Point mutations in a minibinder against the bacterial ribosomal protein uS9

The target was the small ribosomal subunit protein uS9 from Bacteria.

Target sequence: MSRIYATGKRKTAVAKVWLTKGSGKITVNGMSLDEWLGGHEALKLRVRLPLALTKMSESVDVVATTLGGGYSAQADALKHGISKALCAMDDNLRSVLKPHGLLTRDARVVERKKYGKHKARRSPQFSKR

Starting minibinder sequence: QEYKYKTEEEYEEEYKGEPDLARQALLYFGMIDAYMRDPENFDVDAYLDRISKSPKYYKAMKEVGGESPEDVERLLAEMAIFMRRFKAIMEAQ

Structure prediction before any mutation:
């Protein structure tokens, strides 16, 4: 059986993703998507987005493990990993996924402001903890 | 497409500056790596028994699961359940 492996990343979250031909099952950390994300319906939609755009939602099974960050970052890491795995399966899918920004990660830590005008801003409540 | 194995040092370097992630990767991704290296001979209980006796892994278990022996035992049980499910899913495909 041929499995396609990829990793996805978002901030401090990481996902290992395996795709196989299947019926549309998504398993994350040993749980179904519904068990894993509970009532977070928007996050479930984010995870399914690359499969929906490529029309592969009922053609592949996804097995994944996620670590780091919170649920939102993990869902985005998973989305990124699924997108990369889909491209590894069929590079023609890249033209569908790339315009939606699904093949880029944004995992870099915000750089300290030192020179120049443009700066990323940290949360104001950082010091109130 | 090929699964990429990592050493303990590679996990520490990759997640340098993110100690919680590095510890979780050592525990969970390290276990997945061990399984993927030899799926037919991987024994979840034997693996977990072995790493629970390693000072580096035991320290990571305390930092992820909690300081008490009961917290470590709870984490080991969770890791076992996770790995048995992962193994079953992978073998069913």
């Amino acid at each position: 059986m041929s499995r396609i492996y990829a990793t996805g990343k978002r901030k401090t979250a990481v996902a290992k993703v395996w795709l196989t031909k299947g019926s549309g099952k998504i398993t994350v950390n040993g749980m179904s998507l519904d068990e894993w994300l509970g009532g977070h319906e928007a996050l479930k939609l984010r995870v399914r987005l690359p499969l929906a755009l490529t029309k592969m939602s009922e053609s592949v099974d996804v097995v994944a493990t996620t670590l780091g960050g919170g649920y939102s970052a993990q869902a985005d890491a998973l989305k990124h990993g699924i997108s990369k795995a889909l491209c590894a399966m069929d590079d023609n899918l890249r033209s569908v996924l790339k315009p939606h920004g699904l093949l880029t990660r944004d995992a870099r830590v915000v750089e300290r402001k030192k020179y120049g005008k443009h700066k990323a801003r940290r949360s104001p409540q950082f010091s109130k903890r | 497409q090929e699964y990429k194995y990592k050493t303990e040092e590679e996990y520490e370097e990759e997640y340098k500056g993110e100690p919680d992630l590095a510890r979780q990767a050592l525990l969970y991704f390290g276990m997945i790596d061990a399984y993927m290296r030899d799926p037919e001979n991987f024994d979840v209980d034997a693996y977990l028994d072995r790493i629970s006796k390693s000072p580096k892994y035991y320290k990571a278990m305390k930092e992820v699961g909690g300081e008490s022996p009961e917290d470590v035992e709870r984490l080991l049980a969770e890791m076992a359940i996770f790995m048995r499910r992962f193994k079953a899913i992978m073998e069913a495909q």

All structures were computed models, and every statement about binding rested on a predicted score for the interface, not on a measurement.

1. The first variant carried the mutation I32F in helix 2 of the binder, and was compared with the starting design as the reference. Its predicted affinity was far lower, so I32 was retained. In the reference, I32 packed against W18 and T65 of the target. In the variant, the model could not place F32 with confidence, so no replacement contacts could be assigned to it. Phenylalanine is also hydrophobic but larger than isoleucine, and the likely reason for the loss is that the added bulk was poorly accommodated beside W18 and T65.

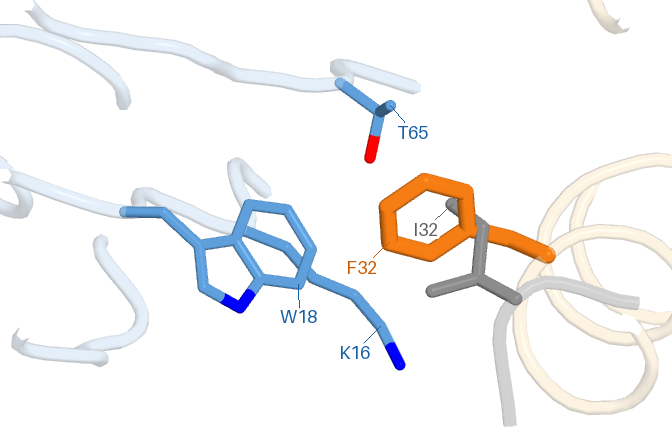
Close-up of I32F, with the old side chain in gray, the new one in orange and target residues K16, W18 and T65 in blue. Dashes in these pictures mark polar contacts in a single prediction; the description keeps to bonds found in a majority of the models.

2. The next mutation was K6Q, in the loop that precedes helix 1 of the binder. Predicted affinity increased, and the variant became the new reference. K6 had made no lasting contact with the target, and Q6 did little more than graze target residue K16. Elsewhere, binder residue F82 gave up its packing on N29 of the target, a loss that did not prevent the gain. Since K16 is positively charged, replacing a lysine near it with a neutral glutamine may have relieved some charge repulsion. With so slight a contact, this explanation remains tentative.

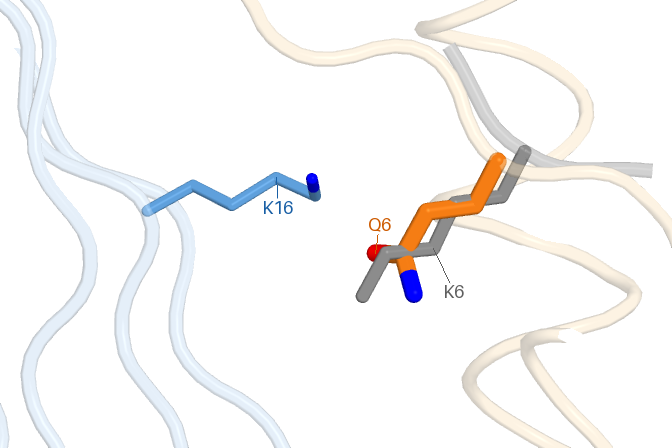
Close-up of K6Q, with target residue K16 drawn.

3. In helix 4 of the binder, the mutation E63Q exchanged a negatively charged side chain for a neutral one of nearly the same size. Predicted affinity was essentially unchanged, and the reference kept E63. Neither side chain made a lasting contact with the target, and no other contact was altered. The likely reading is that a charge at this position lay too far from the interface to matter much.

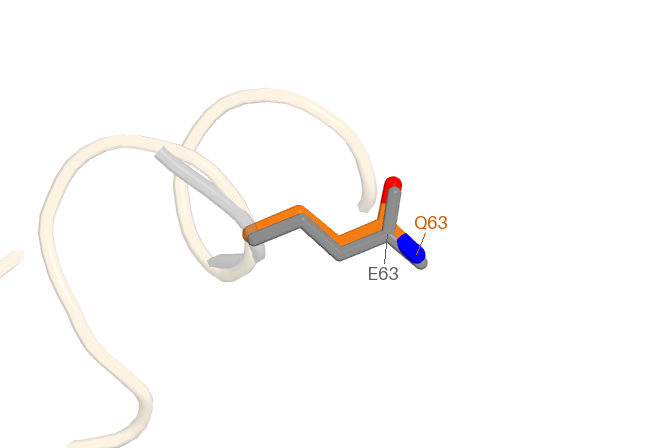
Close-up of E63Q, with no target residue near enough to be drawn.

4. The mutation E14H was made in helix 1 of the binder. It caused a large decrease in predicted affinity and was not carried forward. E14 had formed a salt bridge with target residue K9, whereas H14 formed only a hydrogen bond to the same lysine. There was also a small exchange around T65 of the target, which gained packing from binder residue F86 and lost it from F29. The probable cause was charge: histidine has no negative charge to offer a lysine, and the hydrogen bond evidently did not make up for the lost salt bridge.

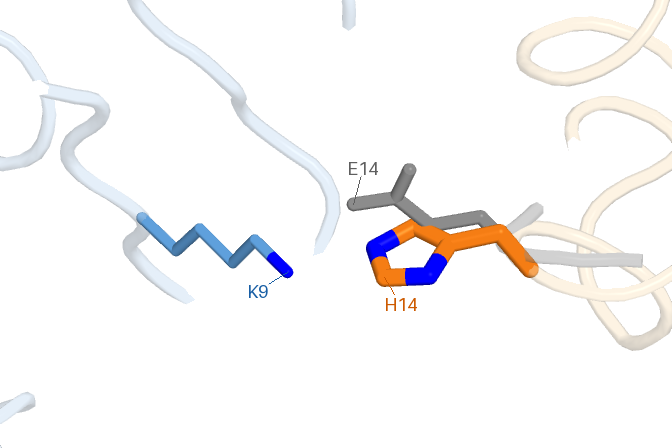
Close-up of E14H, with target residue K9 drawn.

5. Near the C-terminal end of the binder, in helix 5, the mutation E91D shortened an acidic side chain while preserving its charge. The predicted affinity of this variant was higher, and D91 was carried forward in the new reference. The contacts offered no explanation. Neither E91 nor D91 touched the target steadily, and no contact changed elsewhere. The improvement was therefore recorded without an assigned cause.

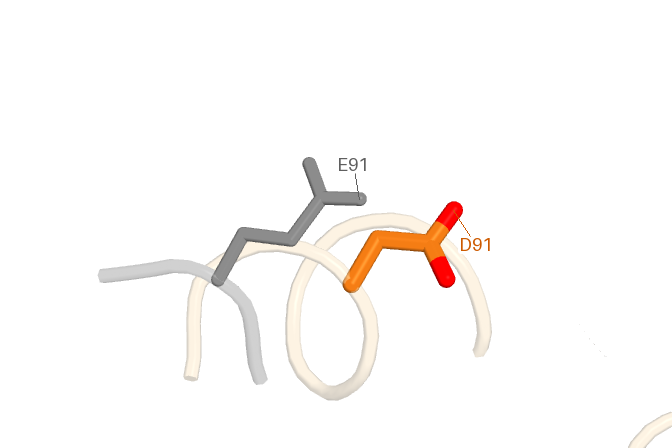
Close-up of E91D, with no target residue near enough to be drawn.

6. The mutation L75V, also in helix 5 of the binder, replaced one aliphatic side chain with a smaller one. Predicted affinity stayed about the same, and L75 remained in the reference. Neither residue had a lasting contact with the target, and the rest of the interface was unaltered. A modest loss of hydrophobic size probably counted for little at a position that was not engaged with the target.

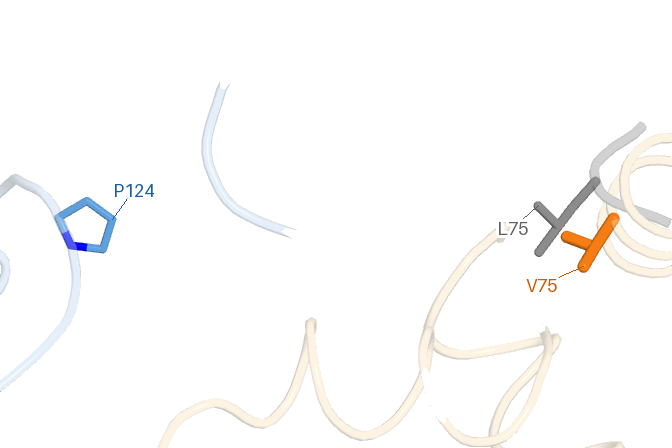
Close-up of L75V, with target residue P124 drawn.

7. At the beginning of helix 1 in the binder, the mutation E8P replaced a charged, flexible side chain with proline. Predicted affinity rose, and P8 joined Q6 and D91 in the reference. No direct contact accounted for this result, because neither E8 nor P8 engaged the target steadily. The only recorded change was a loss: binder residue Q24 no longer packed on P124 of the target. Proline is often accepted in the first turn of a helix, which may explain why the mutation was tolerated, but not why the prediction improved.

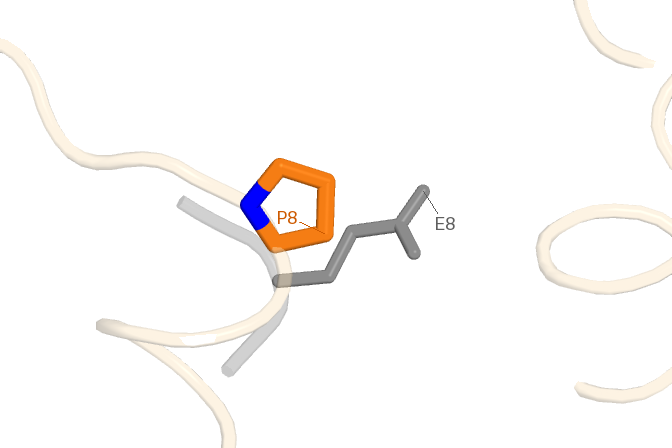
Close-up of E8P, with no target residue near enough to be drawn.

8. Position 63 in helix 4 of the binder was tested again, this time with the mutation E63D, which kept the negative charge on a shorter side chain. There was no meaningful change in predicted affinity, and the reference was left as it was. D63, like E63, had no lasting contact with the target. Together with the earlier E63Q variant, this result suggested that neither the charge nor the length of the side chain had much influence here.

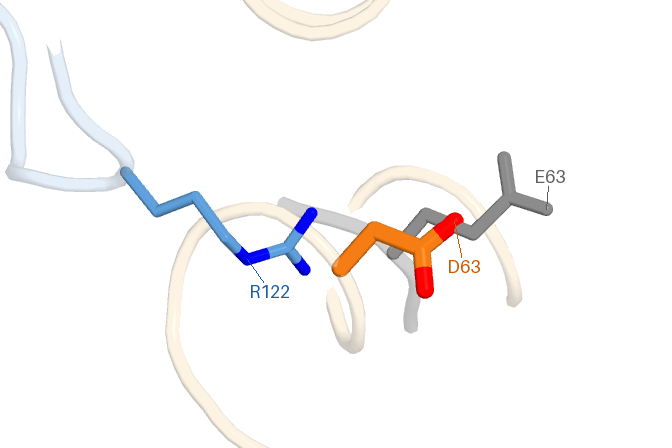
Close-up of E63D, with target residue R122 drawn.

9. The mutation Y11V removed an aromatic ring and its hydroxyl group from helix 1 of the binder. Predicted affinity was about equal to that of the reference, which retained Y11. The tyrosine had only brushed against target residue K16, and V11 made no steady contact at all. So slight a contact probably contributed little, which would explain why its loss went almost unnoticed.

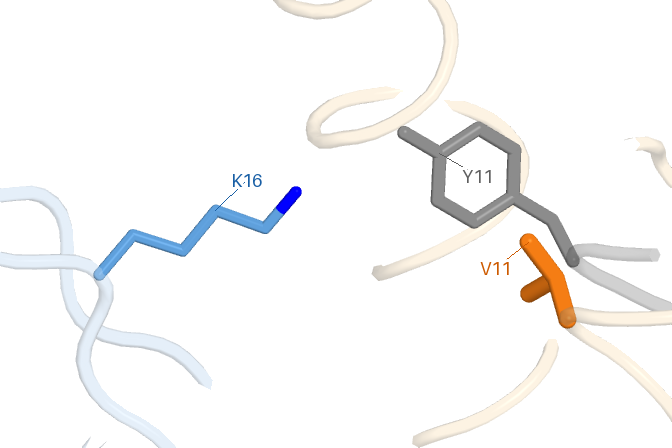
Close-up of Y11V, with target residue K16 drawn.

10. In helix 5 of the binder, the mutation F86Y added a hydroxyl group to an aromatic side chain. Predicted affinity decreased, though not drastically, and F86 was kept. F86 had packed on W18 and V63 of the target; Y86 still packed on V63 but met W18 through a hydrogen bond instead. Two further hydrogen bonds appeared, from binder residue Y11 to K16 and from Q93 to T20, while I32 of the binder lost its packing on W18. The added polarity was probably unwelcome in a largely hydrophobic contact, and the extra hydrogen bonds did not compensate.

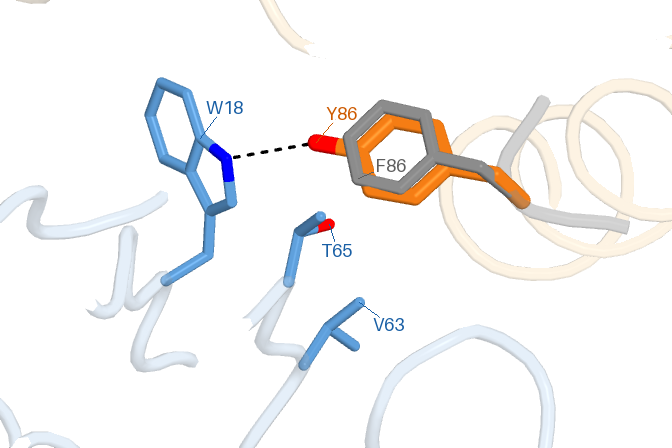
Close-up of F86Y, with target residues W18, V63 and T65 drawn.

11. The mutation V64S, in helix 4 of the binder, exchanged a hydrophobic side chain for a small polar one. Predicted affinity was unchanged within the resolution of the comparison, so V64 stayed. Neither residue touched the target steadily. The predicted pose did shift, and binder residue Q93 gained a hydrogen bond to T20 of the target, yet this brought no visible benefit. The change of polarity probably mattered little because position 64 was not in contact with the target.

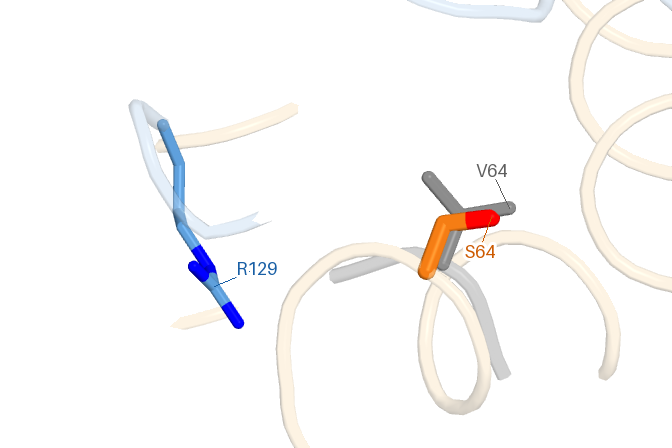
Close-up of V64S, with target residue R129 drawn.

12. The mutation D33E lengthened an acidic side chain in helix 2 of the binder without changing its charge. Predicted affinity was far lower, and D33 was retained. In the reference, D33 formed a salt bridge with target residue K16; E33 had no steady contact with the target. The pose also shifted, with binder residue Y3 losing its packing on K16, F29 losing T65 and F86 gaining T65. Since the charge was the same, the longer side chain was the likely source of the trouble, although the wider shift may have contributed.

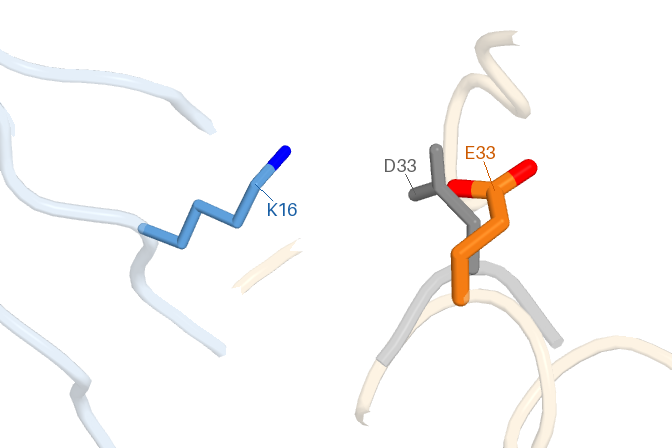
Close-up of D33E, with target residue K16 drawn.

13. Position 32 in helix 2 of the binder was revisited with the mutation I32W, which introduced a much larger aromatic side chain. Predicted affinity again fell steeply, and the reference kept I32. W32 packed on T65 of the target and formed a hydrogen bond to it, but the former packing on W18 was gone. As the pose shifted, binder residue Y11 gained a hydrogen bond to K16, Y15 packed on V14, and F82 exchanged T65 for Q125. As with I32F, excess size was the most plausible reason, and new contacts elsewhere did not offset it.

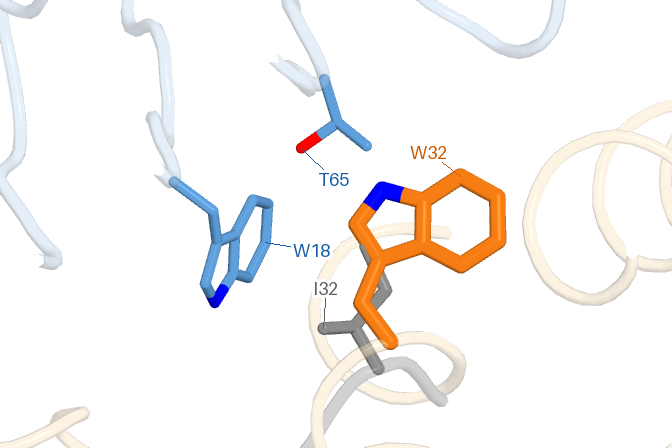
Close-up of I32W, with target residues W18 and T65 drawn.

14. In the N-terminal loop of the binder, the mutation Y3F removed a single hydroxyl group. The decrease in predicted affinity was large, and Y3 was kept. Y3 had packed on target residues Y5, K16 and W18 and had formed a hydrogen bond to K16. F3 still packed on Y5 and W18, but both interactions with K16 were lost. The pose shifted, and packing on T65 passed from binder residue F29 to F86. The missing hydroxyl group, and with it the hydrogen bond, probably accounted for much of the loss.

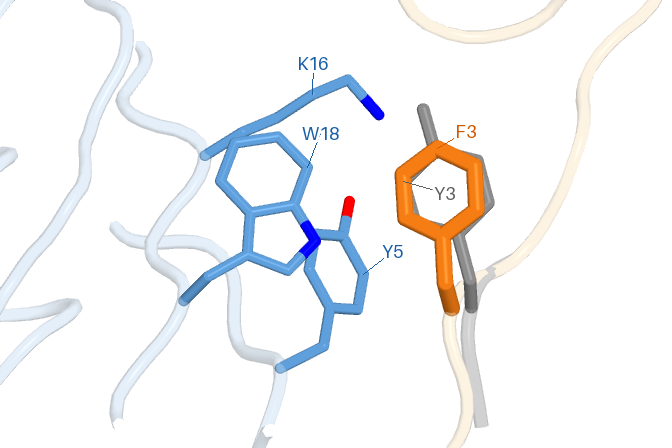
Close-up of Y3F, with target residues Y5, K16 and W18 drawn.

15. The mutation E78L placed a hydrophobic side chain where helix 5 of the binder had carried a negative charge. Predicted affinity was much the same as before, and E78 remained in the reference. E78 had made only a fleeting contact with target residue K128, and L78 made no steady contact. Opposite charges can attract, but here the contact was probably too weak for its loss to register.

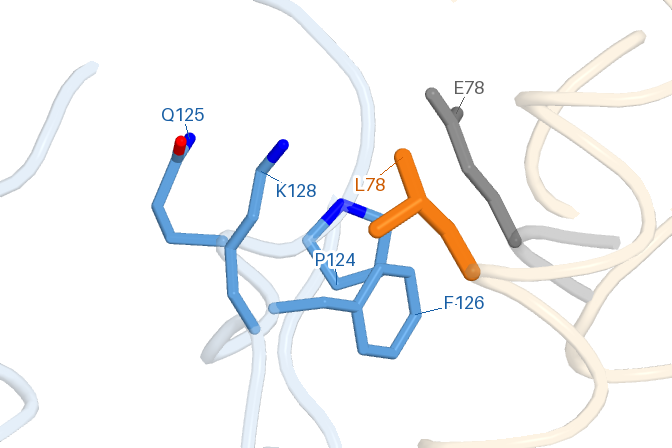
Close-up of E78L, with target residues P124, Q125, F126 and K128 drawn.

16. The mutation S54D added a negative charge to a loop of the binder. It left predicted affinity about level with the reference, in which S54 was retained. Neither the serine nor the aspartate had a steady contact with the target, and nothing else in the interface changed. An added charge was probably of little consequence so far from any partner.

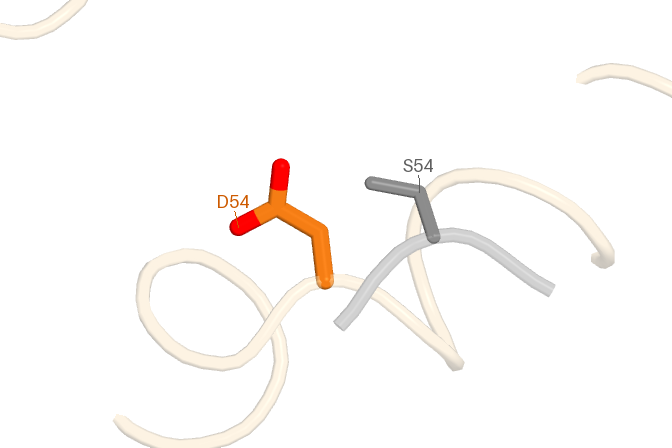
Close-up of S54D, with no target residue near enough to be drawn.

17. Position 86 in helix 5 of the binder was examined once more with the mutation F86I, which replaced the aromatic ring with a smaller aliphatic side chain. Predicted affinity did not change appreciably, and F86 was retained. I86 packed on N29 and T65 of the target instead of W18 and V63. The pose shifted, hydrogen bonds formed from binder residues Y11 to K16 and Q93 to T20, and F29 lost its packing on T65. Compared with the lower prediction for F86Y, this result suggested that hydrophobic character mattered more here than an aromatic ring.

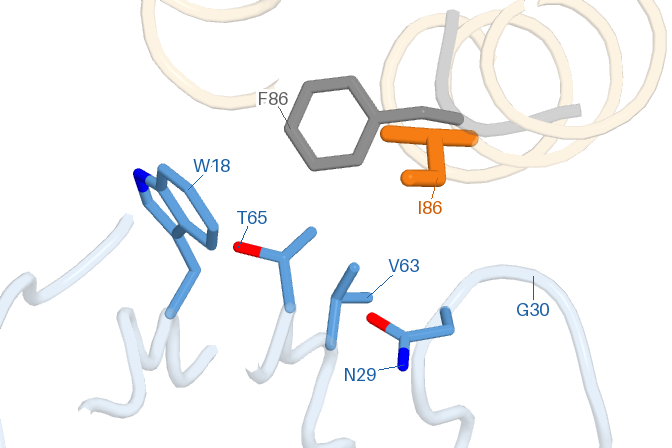
Close-up of F86I, with target residues W18, N29, G30, V63 and T65 drawn.

18. The mutation Y3V returned to the N-terminal loop of the binder and removed both the ring and the hydroxyl group of Y3. Predicted affinity was far lower, and Y3 was kept. V3 made only a marginal contact with target residue Y5, having lost the packing on K16 and W18 and the hydrogen bond to K16. The pose shifted, and new packing of binder residue Y15 on V14 and of F86 on T65 did not rescue the prediction. Valine was probably too small, and lacked the polar group, to replace tyrosine at this site.

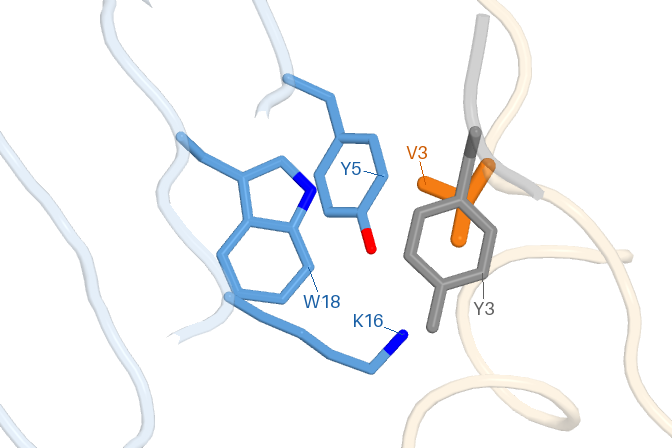
Close-up of Y3V, with target residues Y5, K16 and W18 drawn.

The best design overall was therefore the reference carrying K6Q, E91D and E8P, and its predicted affinity was far higher than that of the starting design.

Final minibinder sequence: QEYKYQTPEEYEEEYKGEPDLARQALLYFGMIDAYMRDPENFDVDAYLDRISKSPKYYKAMKEVGGESPEDVERLLAEMAIFMRRFKAIMDAQ

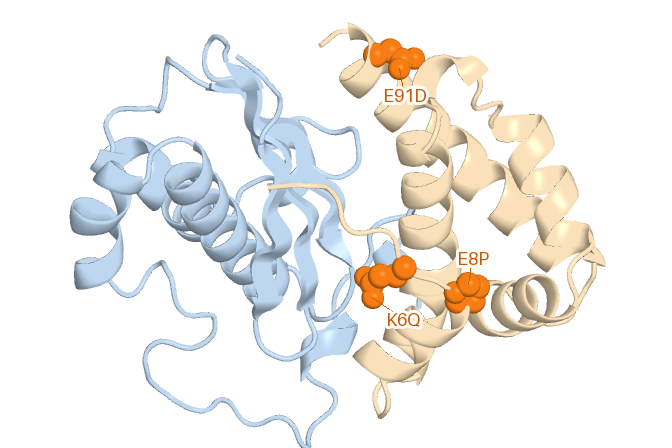
The whole final complex, with the target in pale blue, the binder in pale orange and the side chains that differ from the start as orange spheres.

Taken together, the predictions favored a binder that met the lysines of uS9 with well-placed polar and acidic groups and its hydrophobic strand residues with fitted nonpolar ones. Position 3 of the binder favored tyrosine, since both the loss of its hydroxyl group and the loss of the whole side chain were costly. Position 14 favored glutamate opposite K9, although only histidine was tried in its place. Position 33 favored aspartate opposite K16, where even glutamate fared much worse. Position 32 favored isoleucine beside W18 and T65, and larger aromatic side chains were best avoided. Position 86 accepted phenylalanine or isoleucine, but not the more polar tyrosine without a penalty.

Binder residues L21, F29, I89 and M90 also packed on the target in the final model, but they were never varied, so their importance was only inferred. A lysine at position 6, close to K16, was less favorable than glutamine. The gains from E8P and E91D remained unexplained by contacts, and were a reminder that residues outside the interface could still affect the prediction. Changes at positions 11, 54, 63, 64, 75 and 78 made little difference, which suggested some freedom there for the substitutions tested. Finally, additional hydrogen bonds did not reliably accompany higher predicted affinity, so keeping the established contacts at positions 3, 14, 32 and 33 appeared the safer course.